Target, an ORF6C domain-containing protein from an Anaerolineales bacterium (possibly just one domain): MDSIEQRLSPRESVTPDQASQISQAVKTVAIALGKQTQRSEFGAVYGELYRKFGITSYKLMPASRFKESMQFLTEWYRSLTGSDEIPF

Starting antibody Fv: VH: EVQLLESGPELVRLGASVKVSCKASGYNFTDGVMYWVKQSHGKSLEWIGYIVPLIDLISYNQKFKGKATLTVDKSSSTAFMHLNSLTSEDSAVYYCARIGRIRGDGKLKSYWGQGTSVTVSS VL: DIVMTQAAPSVPVTPGESVSISCRSSKSLDSNSYHNSLYWFLQRPGQSPQLLIYRYSNRASGVPDRFSGSGSGTAFTLRISKVEAEDVGVYYCMQKSFFTRTFGGGTKLDVK

This is the structural model for those sequences.
């Protein structure tokens, strides 16, 4: 079936480069969180991202919400570290 | 006063390795990001990578993946850069640097080591 | 990867004159994003580099107001009004995009 909805839909997903930026930011937040909890937190951070944005994979993040997703991860990193300087 | 003091000049042989240190003082070492920068003689600056000491997060310039390894020792407030398998292309001055916010005026300022000259000889 | 180009390797100037140094990026930098930024550094002869401008147009602490940054998208300019002898050195732009940084090739300011 030809997916006309994909060509006409505002649901276009993030580019591969943007997906990589999301994934790396998630990992950064997870490392910071894991330093506090003393355990691996990758699944927890991915899970929270997925729940907030209603997605099942970071590659499926709507392109229109890319900046919002990065802001979400930035605020989370800032809350964990107290740092003004965000590495991403 | 924030200071970054790098280790002294290194004369090393082709194929060997070298470890450059950068001792930080005058601020909380785990605040912010530590950058490493290469400058070949008479050439431009190249970003090698950074390390976030608080969480040991590292990002490398793709060109330097496999060549450079960044680490920190929080207890001594020291950052390290290890270069392996040295060639003549690795002869350069290497800087550590940080950018931090000045509390009084709210502006940023950069702090740089004095530079470590690495000379690779046959 | 984002390439930063400073087309002029050297610019001669006489003290008291004004000069502009150009920098271009191979991809647009989004000035409305915390994750994109453009910096300017000066390296005076025999010295370590120092930050002049951050986030396109903000002067670093202690930097005189004769230094100003401007530009957006792919084209950026550092302007130095009323050049002084101490302004001699090499000027570098640097982009930040998320986890990466890239310096331009540098522009030497040759103060006569």
């Amino acid at each position: 079936m030809d997916s006309i909805e994909q060509r006409l839909s505002p649901r276009e997903s993030v580019t591969p480069d943007q997906a990589s930026q999301i994934s790396q930011a998630v990992k950064t937040v997870a490392i910071a969180l894991g330093k506090q909890t003393q355990r691996s937190e990758f699944g927890a951070v991915y899970g929270e991202l997925y729940r907030k944005f209603g997605i099942t994979s970071y590659k499926l993040m709507p392109a229109s919400r890319f900046k919002e997703s990065m802001q979400f991860l930035t605020e989370w990193y800032r809350s964990l570290t107290g740092s003004d300087e965000i590495p991403f | 006063e924030v200071q970054l003091l790098e280790s002294g000049p290194e004369l090393v042989r082709l194929g060997a390795s070298v470890k450059v240190s950068c001792k930080a003082s005058g601020y909380n070492f785990t605040d912010g990001v530590m950058y490493w920068v290469k400058q070949s003689h008479g050439k431009s600056l190249e970003w090698i990578g950074y390390i976030v000491p608080l969480i040991d997060l590292i990002s490398y310039n793709q060109k330097f993946k496999g060549k450079a390894t960044l680490t920190v020792d929080k207890s001594s407030s020291t950052a390290f850069m290890h270069l392996n398998s040295l060639t003549s292309e690795d002869s350069a001055v290497y800087y550590c640097a940080r950018i931090g916010r000045i509390r009084g005026d709210g502006k940023l300022k950069s702090y740089w080591g004095q530079g470590t000259s690495v000379t690779v000889s046959s | 990867d984002i390439v930063m180009t400073q087309a002029a390797p050297s610019v001669p100037v006489t003290p008291g004159e004004s000069v502009s140094i150009s920098c271009r990026s191979s991809k647009s930098l989004d000035s409305n994003s915390y994750h994109n930024s453009l910096y300017w550094f000066l390296q005076r002869p025999g010295q370590s580099p120092q930050l002049l401008i951050y986030r396109y147009s903000n002067r670093a602490s202690g930097v005189p107001d004769r230094f100003s940054g401007s530009g957006s998208g792919t084209a950026f300019t550092l302007r130095i009004s009323k050049v002084e002898a101490e302004d001699v050195g090499v000027y570098y732009c640097m982009q930040k995009s998320f986890f990466t940084r890239t310096f331009g090739g540098g522009t030497k300011l040759d103060v006569k």

The site spans two helical stretches of the target, Gln21 to Lys35 and Phe66 to Thr81, and the acidic tail ending at Phe88. Antibody residues carry H: (heavy) or L: (light) and are numbered sequentially along each chain; target residues have no prefix. All structures and outcomes here come from computation, not experiment.

L:His35 in CDR-L1 rests against Met70 and Phe88 and hydrogen-bonds to Thr74 and the Phe88 backbone. Could L:H35N boost binding?

Yes, binding is predicted to improve, and this variant becomes the current lead. Asparagine keeps the same contacts, while neighboring L:Tyr34 now reaches Thr74. The smaller polar side chain may fit more comfortably, though its own contacts don't explain the gain.

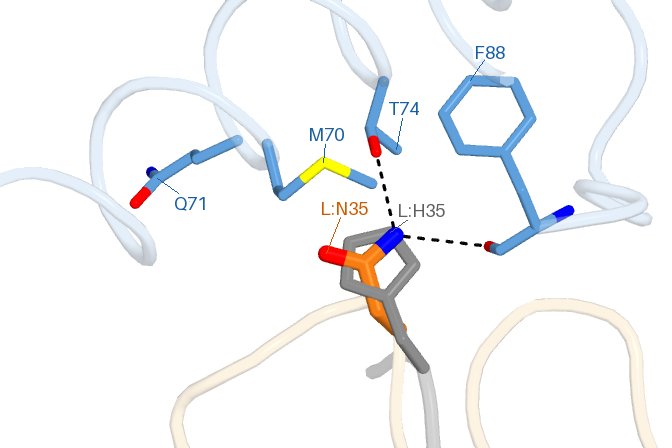
L:H35N, with the old side chain gray, the new one orange, and target residues Met70, Gln71, Thr74 and Phe88 blue. Here and below, any dashes link polar atoms that lie close in one sampled model; the description keeps to bonds found in a majority of the models.

H:Val52 in CDR-H2 touches Pro87, whose backbone accepts a hydrogen bond from L:Arg101 in CDR-L3. Does H:V52W/L:R101M disrupt association with the target?

Yes, predicted association is severely disrupted, and no reliable bound arrangement emerges. Tryptophan may crowd the tail, and methionine cannot donate arginine's hydrogen bond; either swap could be responsible.

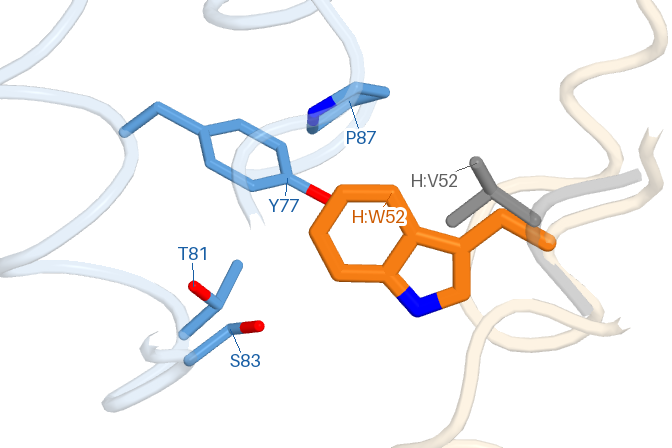
H:V52W laid onto the earlier design's pose, near Tyr77, Thr81, Ser83 and Pro87.

H:Val33 contacts Glu85 and Pro87, L:Ser33 grazes Lys67, L:Lys96 bonds to the backbone of Ile86 and Phe88, and L:Phe98 lies against Gln21, Phe66 and Met70. Should I expect H:V33H/L:S33P/L:K96E/L:F98S to leave binding intact, or change it?

Expect a large change for the worse. The antibody shifts, with H:His33 bonding to Glu85, and L:Pro33, L:Glu96 and L:Ser98 to Arg78, Ile86 and Phe88 respectively. Lost aromatic packing and a negative charge beside the acidic tail may outweigh these bonds.

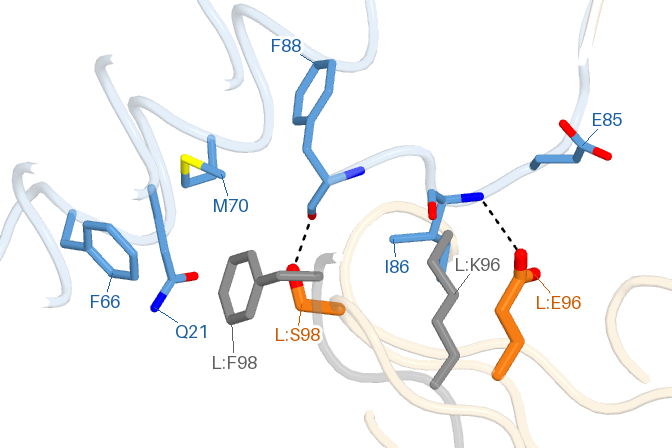
L:F98S and L:K96E with Gln21, Phe66, Met70, Glu85, Ile86 and Phe88.

H:Val33 sits on Glu85 and Pro87, and H:Ile55 on Ile31 and Ala32; H:Leu108 brushes Asp84, and L:Ser97 has no regular partner. Is H:V33I/H:I55L/H:L108W/L:S97Y an improvement or a regression over the current lead?

A predicted improvement, and all four swaps carry forward. H:Ile33 adds a backbone hydrogen bond to Glu85, H:Leu55 extends to Tyr77, and L:Tyr97 bonds to Asp17, while H:Trp108 makes no lasting contact. Closer packing may help, but no single swap can be credited.

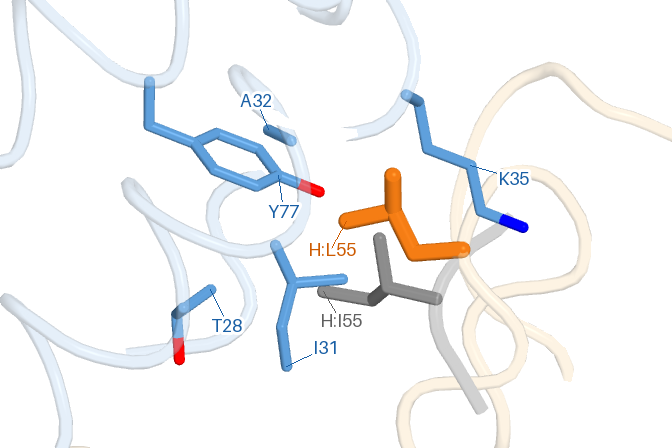
H:I55L with Thr28, Ile31, Ala32, Lys35 and Tyr77.

H:Arg103 in CDR-H3 bonds to the backbone of Thr81 and Gly82, and L:Phe98 covers Gln21, Phe66 and Met70. Would H:R103L/L:F98Y hurt how the antibody sticks?

No real effect is predicted, so the current lead stays. L:Tyr98 covers the same patch, while H:Leu103 lets go of the target. New contacts from H:Trp108 to Asp84 and Glu85 may compensate.

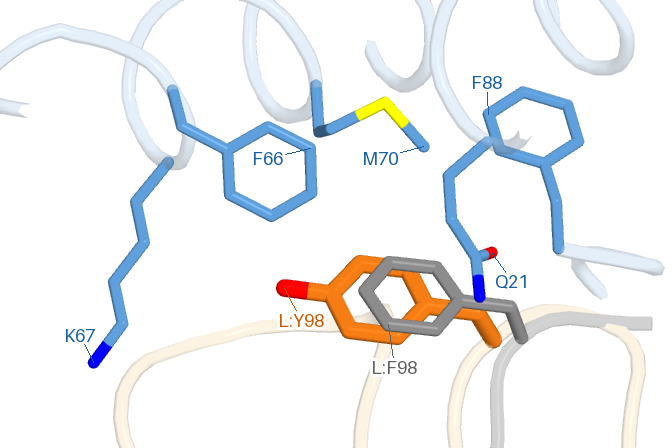
L:F98Y with Gln21, Phe66, Lys67, Met70 and Phe88.

H:Leu55 in CDR-H2 nestles against Ile31, Ala32 and Tyr77. Would H:L55W be a step backward?

Yes, modelled binding worsens. Tryptophan adds contacts with Lys35 and Thr81 and a hydrogen bond to Tyr77, while H:Arg103 loses its bond to Thr81. The double ring may be too bulky to settle between the helices, despite touching more of them.

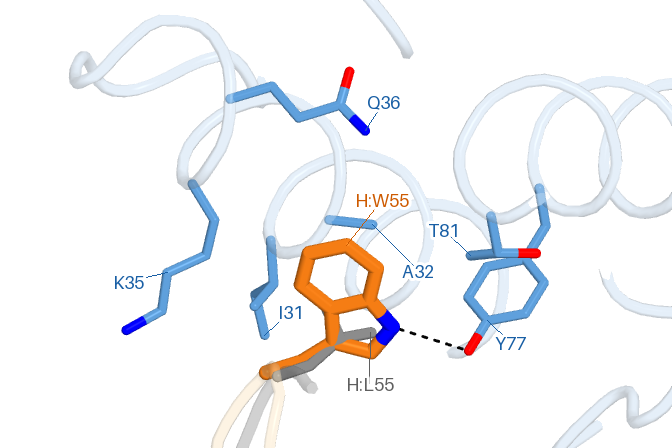
H:L55W with Ile31, Ala32, Lys35, Gln36, Tyr77 and Thr81.

While H:Leu55 occupies that hydrophobic patch, H:Arg98 in CDR-H3 forms a salt bridge with Glu85. Could H:L55F/H:R98F boost binding?

No, it is predicted to reduce binding. H:Phe55 spreads onto Lys35 and Thr81, but H:Phe98 finds no stable partner. Removing a positive charge beside the acidic tail is a plausible cost.

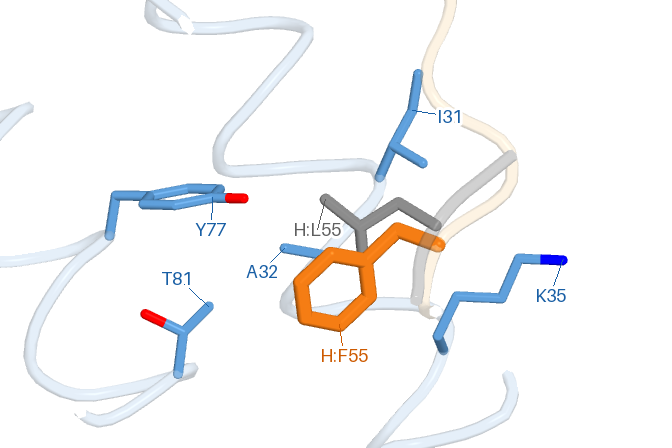
H:L55F with Ile31, Ala32, Lys35, Tyr77 and Thr81.

Does H:L55F alone, replacing the leucine on Ile31, Ala32 and Tyr77, disrupt association?

No, computed association is about the same, and the current lead stands. The ring trades Ile31 for Lys35 and Thr81, and H:Leu57 takes over Ile31. Since phenylalanine is tolerated here, H:R98F probably caused the previous variant's loss.

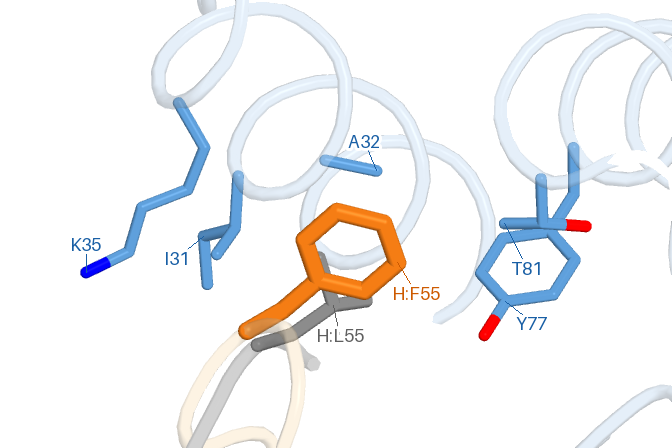
H:L55F beside Ile31, Ala32, Lys35, Tyr77 and Thr81.

L:Tyr97 in CDR-L3 hydrogen-bonds to Asp17. Should I expect L:Y97G to leave binding intact, or change it?

Expect it to stay intact; the current lead keeps its tyrosine. Glycine only skims Pro87 and Phe88, while CDR-L1 gains a bond to Gln21 and loses its salt bridge to Lys67. The Asp17 bond appears dispensable.

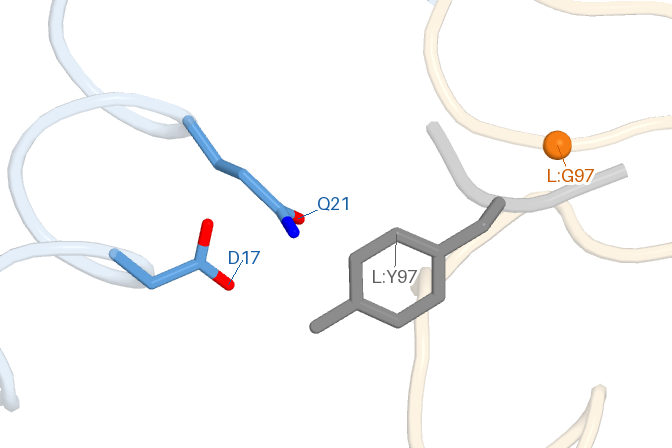
L:Y97G with Asp17 and Gln21.

H:Val52 leans on Pro87, and H:Leu55 on Ile31, Ala32 and Tyr77. Is H:V52F/H:L55I an improvement or a regression?

A regression in predicted binding. H:Phe52 still meets Pro87, but H:Ile55 touches Thr28 and Ile31, giving up Ala32 and Tyr77. Crowding by the ring, poorer reach from the beta-branched isoleucine, or both could explain it.

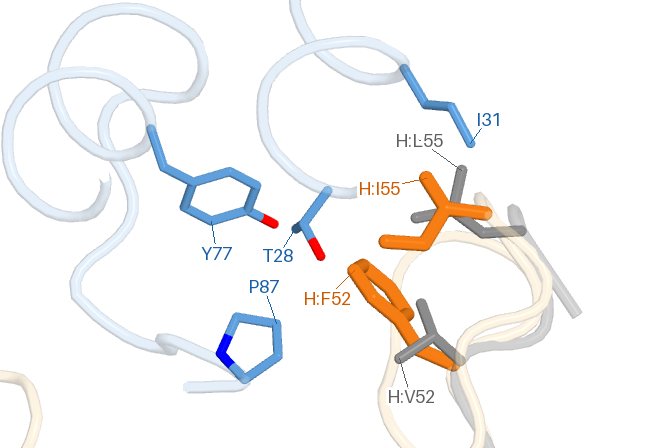
H:L55I and H:V52F with Thr28, Ile31, Tyr77 and Pro87, the old binder laid onto the new pose.

H:Leu57 in CDR-H2 contacts Thr28 and Pro87, while L:Tyr34 in CDR-L1 now just brushes Arg78 and Phe88. Would H:L57F/L:Y34E hurt how the antibody sticks?

No, it is predicted to help, and this variant becomes the current lead. H:Phe57 lies on Lys27 and Thr28. L:Glu34 forms a salt bridge with Arg78, bonds to Gln71 and touches Thr74. An acid seems well suited to that polar helix face, although either swap may supply the gain.

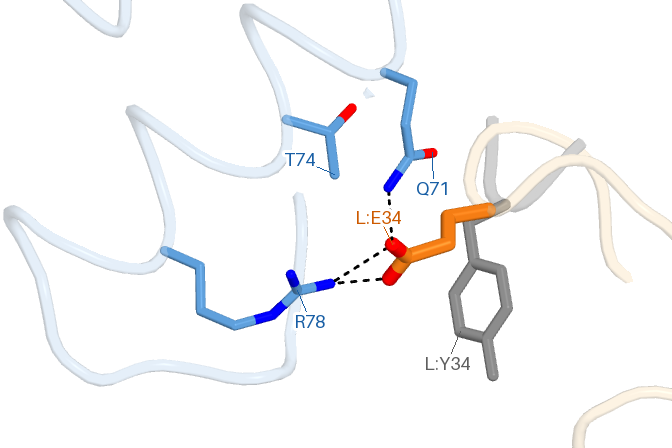
L:Y34E with Gln71, Thr74 and Arg78.

L:Phe98 in CDR-L3 still presses on Gln21, Phe66 and Met70. Would L:F98Y by itself be a step backward?

No, the prediction is more like standing still, and phenylalanine stays. Tyrosine meets the same residues, suggesting that the ring does the work and the hydroxyl adds little.

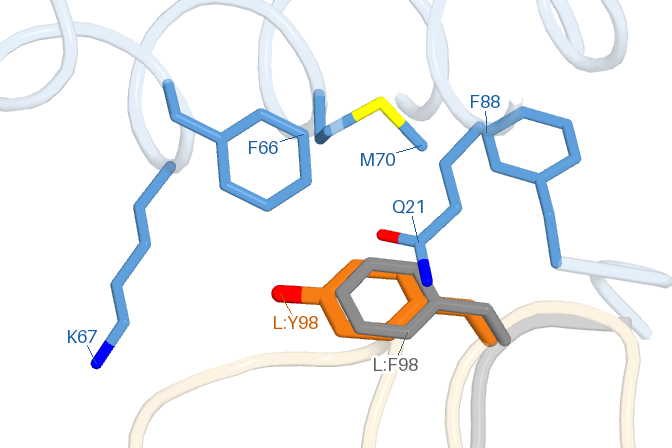
L:F98Y beside Gln21, Phe66, Lys67, Met70 and Phe88.

H:Asp31 in CDR-H1 makes glancing contact with Ser83. Could H:D31A boost binding?

No, predicted binding stays level, and the swap is not kept. Alanine's contact with Ser83 is just as faint, so this edge position probably contributes little.

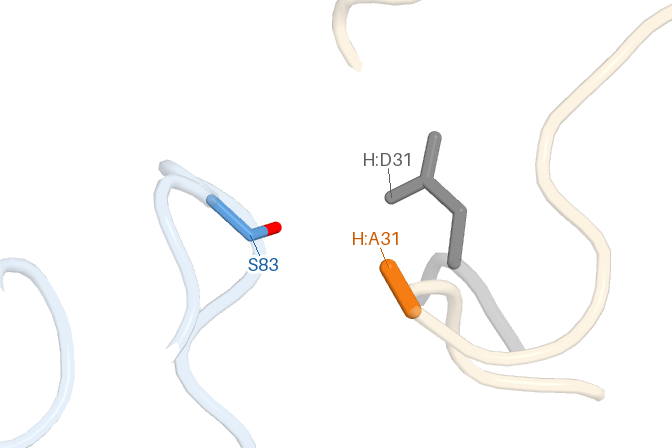
H:D31A with Ser83.

Does L:F98N, replacing the ring on Gln21, Phe66 and Met70, disrupt association?

Yes, modelled association weakens. Asparagine keeps Gln21 and bonds to Gln24 but leaves Phe66 and Met70. A hydrogen bond seems a poor substitute for covering that hydrophobic surface.

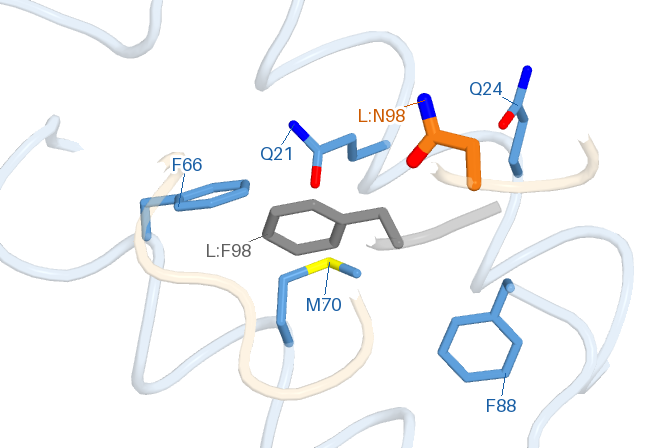
L:F98N with Gln21, Gln24, Phe66, Met70 and Phe88.

H:Trp108 in CDR-H3 has no persistent contact with the target. Should I expect H:W108L to leave binding intact, or change it?

Expect it to remain intact, and the current lead is unchanged. Leucine likewise finds no partner. Glu85 loses its bond to H:Ile33 and its salt bridge to H:Arg98 but gains a bond from H:Tyr35, which may offset them.

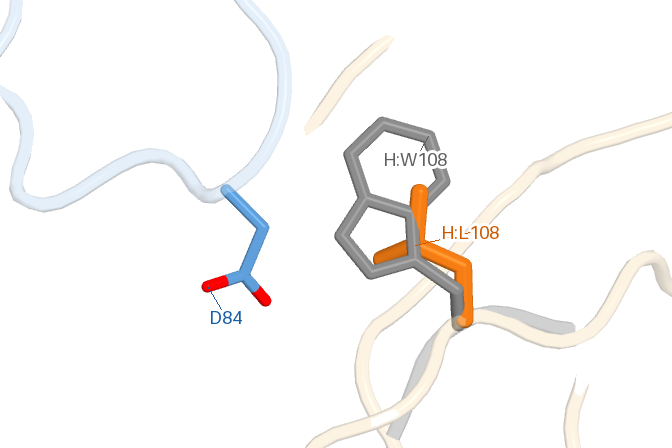
H:W108L with Asp84.

Which design comes out best overall?

The one carrying H:V33I/H:I55L/H:L57F/H:L108W/L:Y34E/L:H35N/L:S97Y. It is predicted to bind far better than the start, with a confidently modelled interface.

Its sequence: VH: EVQLLESGPELVRLGASVKVSCKASGYNFTDGIMYWVKQSHGKSLEWIGYIVPLLDFISYNQKFKGKATLTVDKSSSTAFMHLNSLTSEDSAVYYCARIGRIRGDGKWKSYWGQGTSVTVSS VL: DIVMTQAAPSVPVTPGESVSISCRSSKSLDSNSENNSLYWFLQRPGQSPQLLIYRYSNRASGVPDRFSGSGSGTAFTLRISKVEAEDVGVYYCMQKYFFTRTFGGGTKLDVK

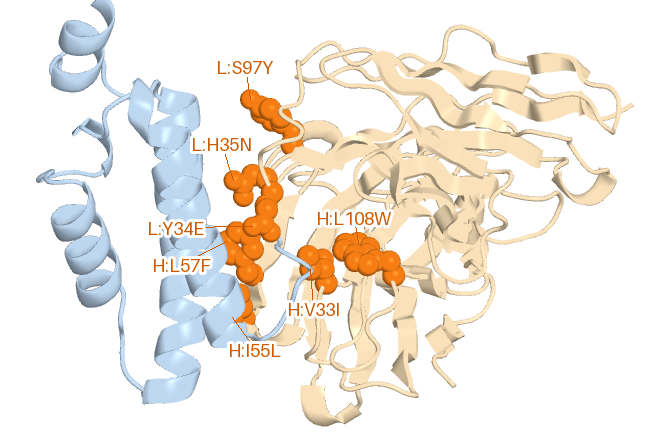
The whole final complex, target pale blue and binder pale orange, with side chains that differ from the start as orange spheres.

What does this target want from a binder?

The predictions favor positive charges and hydrogen-bond donors around the tail: H:Arg101 at Asp84, H:Arg98 near Glu85, and L:Lys96, L:Arg101 and a compact L:Asn35 along the backbone of Ile86 to Phe88. H:Ile33, H:Tyr50 and a small H:Val52 enclose Pro87.

On the helices, they favor phenylalanine or tyrosine at L:98 over Phe66 and Met70, and leucine or phenylalanine at H:55 by Ala32 and Tyr77. They also favor the combination of H:Phe57 on Lys27 and Thr28 with L:Glu34 facing Arg78. H:31, H:108 and L:97 look tolerant of smaller side chains.

They argue against tryptophan at H:55, a small polar residue at L:98 and phenylalanine in place of H:Arg98. Aromatics at H:52 and removal of the positive charge at L:96 or L:101 also look risky, though those swaps appear only alongside others.